# A nanobody against an HTH asnC-type domain-containing protein

Target, from Pseudomonadota: MSISLDASDRKILNLIQQDATLTHQDIAEQTGVSATSVWRRIKNLEEVGVIRGQVALLEPKKIGMQVCALISLRLVRHGEDTRVEFEDFIASRPEVMECYAVVGNYDYMLVVMVPTVEDYEVFLSRHLLSHALVASSNSSFTLRRVKYTTAHSLNM

Starting nanobody, numbered sequentially rather than by an antibody scheme: EVQLVESGGGTVQPGGSLRLSCEVSGTFLGIMNMGWDRQAPGKQRELVATILRDGEIEYADSVKGRFAISRDKDKNTVYLEMNNLKPEDTAVYYCDVIVQISEDWTFERSWGQGTQVTVSS

Predicted structure:
């Protein structure tokens, strides 16, 4: 499925990806697109699913999430029933912020955030490593999140 | 490399008792979880009991009040005291351990060869 974005759409999206609180008039002034056209274009982009929604982004350390770990996992076996079972389990865990199915020596890569190292050990021992399908894991504790962005550059 | 030596299985009458043990040896930095799984014929393997590094214990609902897990940290050995055994407890019981392999938080699961427990009248 391919959605065509014209130059005006790209200008609008570049702005609202950085600050979704901009009014249509603010966007119009910065892009040279009329406020009426800005409104119509945003509505269309929402309807076709280019704009998935709007959410507040929280700073993890300020809400007490002091640990962010990257986990590489290997499962004991592979198969569609195994994949569905494991991915349903992952979906149930609020500690898991991201989960990627990967190619190579591991089957999945996870991003996990919890308040403390003790909470991380509990998550590992009680929930993740206790899952019958998990054969091994490797944890990398992050020191700092050097860059995190949801904004795509739409130049062209 | 991790080696697991299981013992204690056998055949008992309903209401009887057995004690399983599993000694963990080999090359590892520490043990994260120690426990027991079981698999009855035609059924999926299920967790029976586990004891965590900090001593926290979890049991399957079906065995609560009848089974008791314990460990000897000095011997790296986990025990399962099984009391008031029922025919539905009949299964192969596997020692199920998770060890820390390296200081970079690498963990690996190992299972024992399994020991048969049969409860029959």
């Amino acid at each position: 499925m391919s959605i065509s974005l014209d130059a005006s759409d790209r200008k609008i999206l570049n702005l609202i990806q950085q600050d979704a609180t901009l009014t249509h008039q603010d966007i119009a002034e910065q892009t040279g697109v009329s406020a009426t056209s800005v409104w119509r274009r945003i509505k269309n982009l929402e309807e076709v699913g280019v704009i998935r929604g709007q959410v507040a982004l929280l700073e993890p350390k300020k809400i007490g999430m002091q640990v962010c770990a990257l986990i590489s996992l290997r499962l004991v076996r592979h198969g569609e029933d195994t994949r569905v079972e494991f991915e349903d389990f992952i979906a149930s865990r609020p500690e898991v912020m991201e989960c990627y199915a990967v190619v190579g020596n591991y089957d999945y890569m996870l991003v996990v955030m919890v308040p403390t190292v003790e909470d991380y050990e509990v998550f590992l021992s009680r929930h993740l490593l206790s899952h019958a399908l998990v054969a091994s894991s490797n944890s990398s504790f992050t020191l700092r999140r050097v860059k995190y962005t949801t904004a795509h550059s739409l130049n062209m | 490399e991790v080696q697991l030596v299981e013992s204690g299985g056998g055949t008992v009458q309903p209401g009887g008792s057995l004690r399983l043990s599993c000694e963990v040896s080999g090359t590892f930095l520490g043990i994260m979880n120690m426990g027991w799984d079981r698999q009855a014929p035609g059924k999926q393997r299920e967790l029976v009991a586990t004891i965590l590094r900090d001593g926290e214990i979890e049991y399957a609902d079906s065995v609560k009040g009848r089974f008791a897990i314990s460990r000897d940290k000095d011997k790296n050995t986990v025990y399962l005291e099984m009391n008031n055994l029922k025919p539905e407890d009949t299964a192969v019981y596997y020692c199920d351990v998770i060890v820390q392999i390296s200081e970079d938080w690498t963990f690996e699961r190992s299972w024992g060869q399994g020991t048969q427990v049969t409860v029959s009248s």

All structures and changes in binding described here are computed predictions, and none has been checked by experiment.

## CDR3, the target strand and the hydrophobic patch

Step 1 swaps F107I in CDR3 and scores below the starting design, which remains the parent. F107 rests against target L124 and L129 and pairs its backbone with target strand residue S137. Isoleucine keeps the pairing and the L129 contact but no longer reaches L124, suggesting that the larger ring is needed to span both leucines.

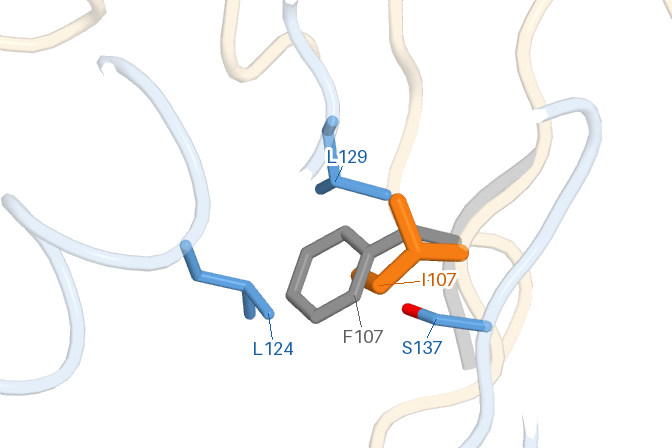
F107I beside target L124, L129 and S137, with the old side chain gray, the new one orange and target residues blue. In every panel, a dashed line is a polar contact in that particular model; some don't hold up in repeat predictions, and the text doesn't count them.

Step 2 combines D104L, W105D and T106L in CDR3, and predicted binding is weaker. W105 lies against target V117, Y120, L124, S139 and F141 and pairs backbones with S139; aspartate retains only packing against S139. The hydrogen bonds from binder positions 104 and 106 to target N138 also disappear. A small charged side chain plausibly suits this hydrophobic patch poorly, though the three effects cannot be separated.

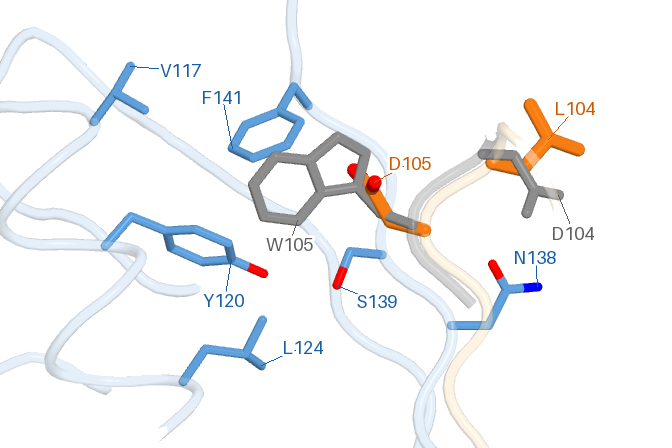
W105D and D104L with target V117, Y120, L124, N138, S139 and F141.

With I98V in CDR3, step 3, computed binding goes up, and the variant becomes the parent. Valine is one carbon smaller and still meets target L129. Binder M32 now reaches L129 too, binder N33 trades packing against target S125 for another hydrogen bond to it, and binder D104 loses its backbone bond to target N138. The smaller side chain may let CDR1 settle more comfortably.

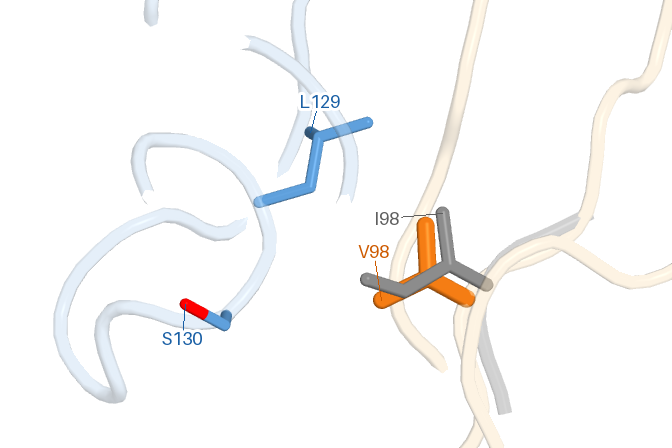
I98V next to target L129 and S130.

## The target helix and the loop that follows it

Step 4, R53Q in CDR2, leaves predicted binding essentially unchanged and is not kept. The salt bridge to target E121 gives way to a hydrogen bond and packing with the same residue, plus a backbone hydrogen bond to target S125. Neutral polar contacts seem able to stand in for the charge pair.

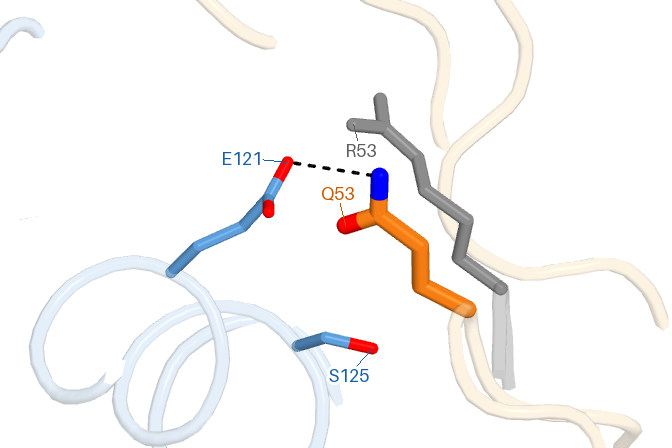
R53Q with target E121 and S125.

Step 5 pairs D104E with R109S in CDR3 and scores far below the parent. Binder position 104 only grazes the target with either acid. R109, however, hydrogen-bonds to the backbone of target loop residues L129, H131 and V134. Serine reaches only V134 among these, while keeping the contacts with target A135. Arginine's length and multiple donors suit exposed backbone carbonyls, so its loss is the likelier cause, although it is not tested alone.

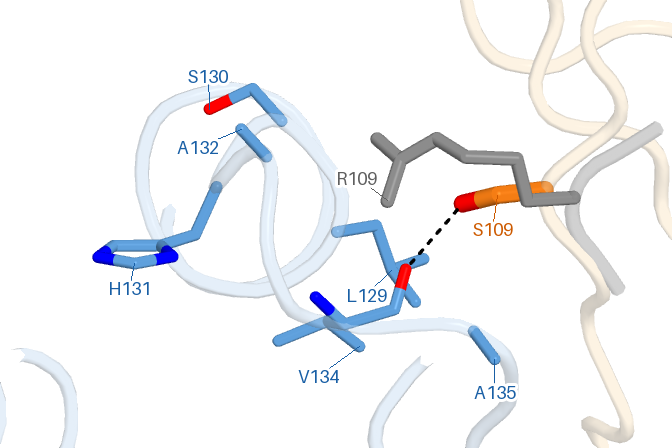
R109S beside target L129, H131, V134 and A135.

Step 6 makes N33Y in CDR1 along with W105F and R109L in CDR3, and predicted binding is greatly reduced. In the parent, N33 hydrogen-bonds to target S125, W105 covers the hydrophobic patch and R109 holds the target loop. The variant cannot be placed reliably on the target, so its contacts are unknown and no single swap can be blamed.

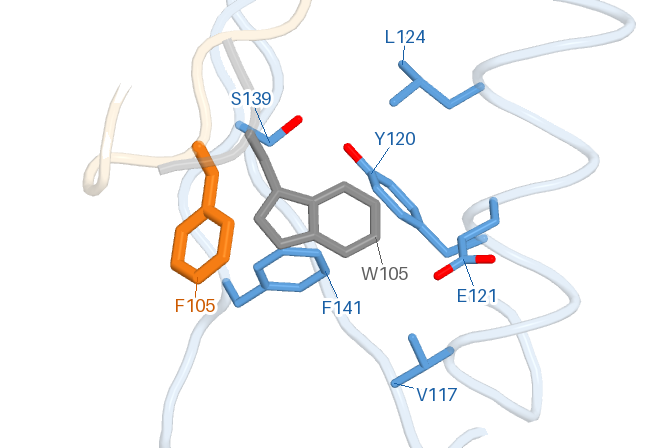
W105F with target V117, Y120, E121, L124, S139 and F141.

## CDR2 and the surface around target R126

D54S in CDR2, step 7, scores level with the parent, so D54 stays. Serine gives up the salt bridge to target R126 and finds no lasting contact of its own, while binder N33 and D104 gain hydrogen bonds to target S130 and N138, respectively. Either the bridge contributes little or these gains offset it.

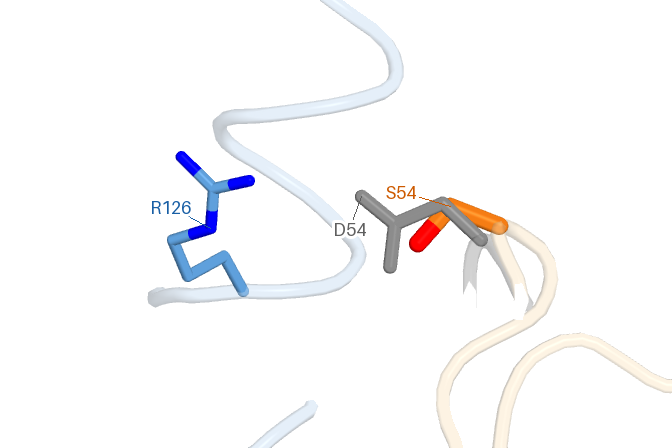
D54S near target R126.

In step 8, D54A in CDR2 joins F107W and R109Y in CDR3, and computed binding goes down sharply. The swaps remove the partner of target R126, enlarge the ring over target L124 and L129, and replace the arginine that holds the loop. No dependable model of the complex emerges. Since the same salt bridge is lost harmlessly in step 7, the CDR3 swaps are the more plausible cause.

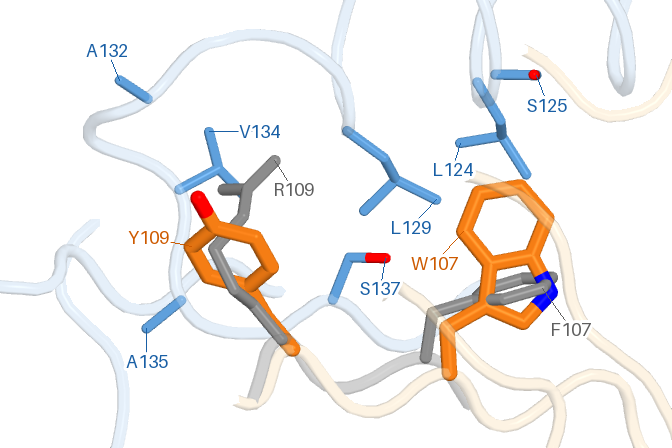
F107W and R109Y, with the variant laid onto the parent's pose, near target L124, L129, V134, A135 and S137.

Step 9 brings N33F in CDR1 together with L52P and D54L in CDR2; predicted binding is weaker. Binder position 33 exchanges its hydrogen bonds to target S125 for packing against S130. P52 touches target S125 instead of R126. L54 also leaves R126, lying against target E121 and V122 with a backbone hydrogen bond to S125. The new contacts apparently do not repay those lost, and proline may also strain the loop.

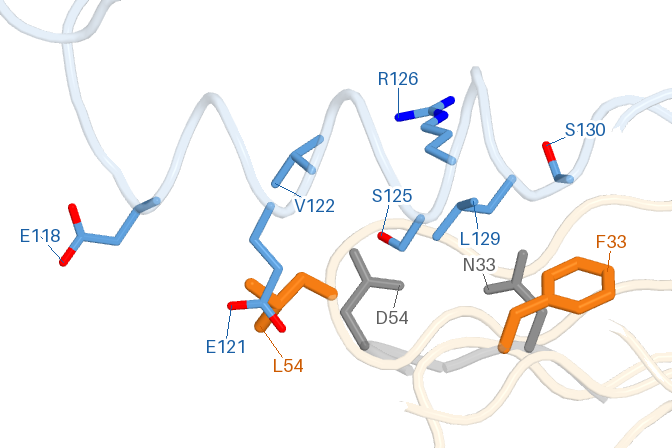
D54L and N33F with target E121, V122, S125, R126 and S130.

Step 10, E56Y with E58I in CDR2, scores above the parent, and both swaps carry forward. In the parent, E56 packs against target R126 and forms a salt bridge with it, while E58 has no stable partner. Now Y56 and I58 both lie against R126. Arginine offers a flat head and a nonpolar stem as well as a charge, which may explain why an aromatic and an aliphatic residue together outdo two acids. Contacts shift elsewhere too: binder N33 gains a hydrogen bond to target S130 and loses one to S125.

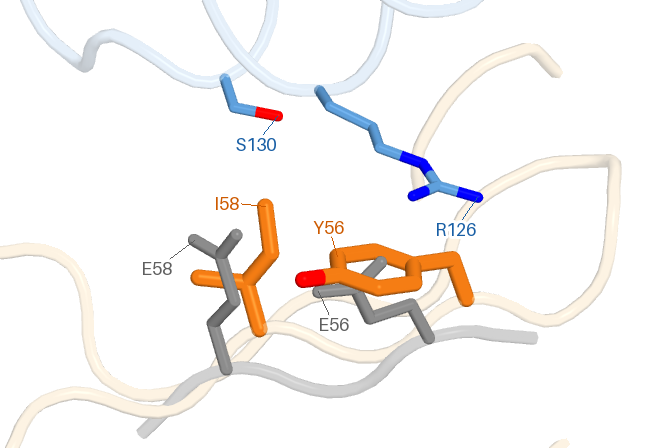
E56Y and E58I with target R126 and S130.

Step 11 combines L52T and I57K in CDR2 with V99A in CDR3, and predicted binding is stronger, making this the new parent. T52 touches target S125 and R126 just as leucine does, and binder positions 57 and 99 make no consistent target contact before or after. Binder M32 gains packing against target E121, and binder N33 packs against target S125 while losing its bond to S130. These small shifts do not clearly explain the gain.

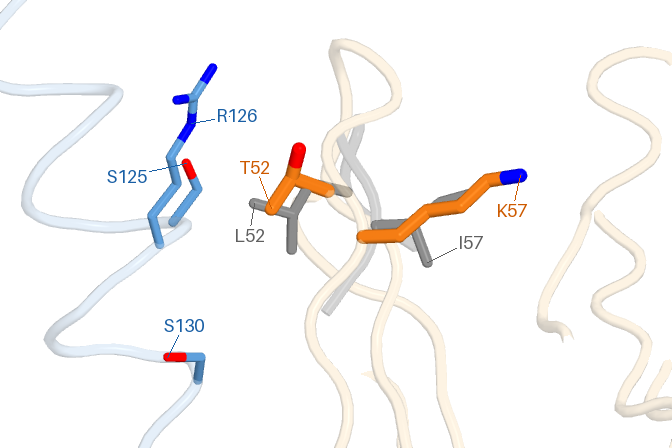
L52T and I57K with target S125, R126 and S130.

## The rim and the hydrophobic patch

With I101V and T106I in CDR3, step 12, predicted binding is about the same, and the parent stays. Binder position 101 does not engage the target in either form. Position 106 trades its hydrogen bond to target N138 for packing against it, so that bond appears dispensable.

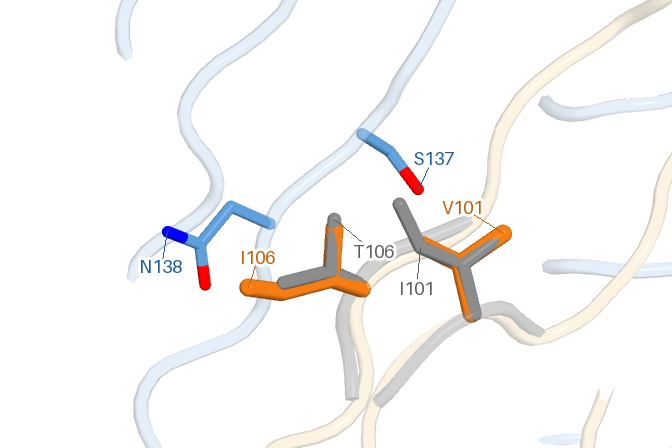
T106I and I101V near target S137 and N138.

Step 13, L29Y in CDR1, makes no appreciable difference to computed binding and is not kept. Neither side chain holds a contact with the target, consistent with a position outside the binding surface.

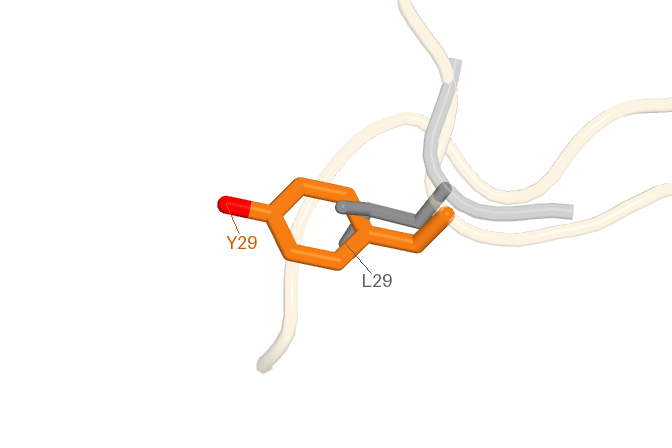
L29Y, with no target residue close enough to be drawn.

Step 14 swaps F107K in CDR3, and predicted binding is reduced. Like isoleucine in step 1, lysine keeps target L129 and the backbone pairing with S137 but loses L124. Binder W105 also comes away from target Y120 and L124, so the phenylalanine ring may both cover the patch and support the nearby tryptophan.

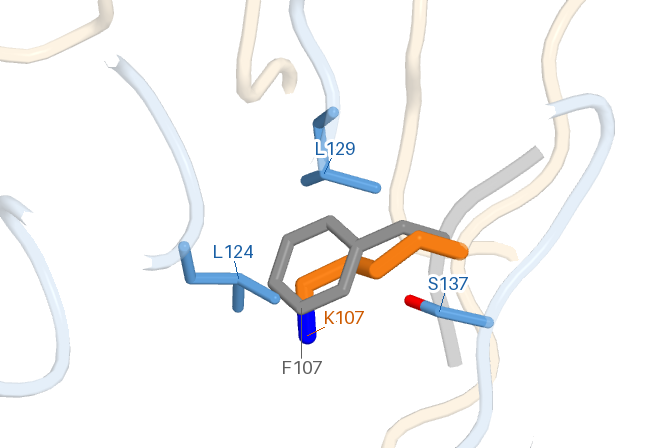
F107K beside target L124, L129 and S137.

T50N in CDR2, step 15, scores about level with the parent and is not adopted. Both small polar side chains only brush target S130, and a new contact between binder M32 and target L129 brings no evident benefit.

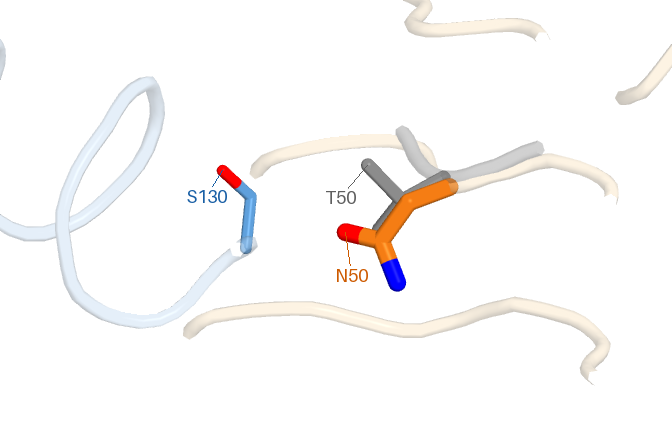
T50N near target S130.

## The whole interface

The best design is the parent from step 11, carrying L52T, E56Y, I57K, E58I, I98V and V99A. Its predicted binding is far stronger than that of the starting nanobody, and its interface is modelled with confidence.

Final sequence: EVQLVESGGGTVQPGGSLRLSCEVSGTFLGIMNMGWDRQAPGKQRELVATITRDGYKIYADSVKGRFAISRDKDKNTVYLEMNNLKPEDTAVYYCDVVAQISEDWTFERSWGQGTQVTVSS

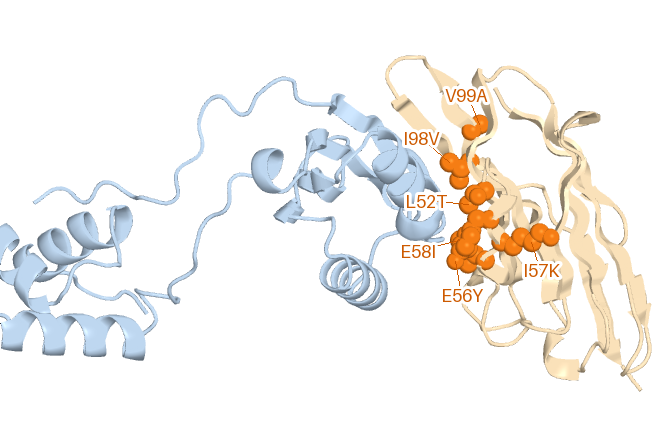
The final complex, with the target pale blue, the binder pale orange and side chains that differ from the start as orange spheres.

## What the target wants from a binder

The predictions favor a CDR3 that pairs its backbone with target A135, S137 and S139 and presents three large side chains. W105 covers target Y120, L124 and F141, F107 spans target L124 and L129, and R109 hydrogen-bonds to the target loop backbone. Every variant altering one of these scores lower, though only F107 is tested alone. At binder position 98, against target L129, valine is favored over isoleucine.

Along the target helix, the predictions favor Y56 and I58 together around target R126, in a design that also places the small polar N33 and T52 against target S125. The salt bridges from binder R53 and D54 can each give way to a neutral polar residue at little predicted cost, and the swaps tried at binder positions 29, 50, 101 and 106 in the neutral steps offer no gain. The changes to avoid are nonaromatic side chains at binder position 107 and combinations that shrink W105, replace R109 or put a bulky ring at position 33.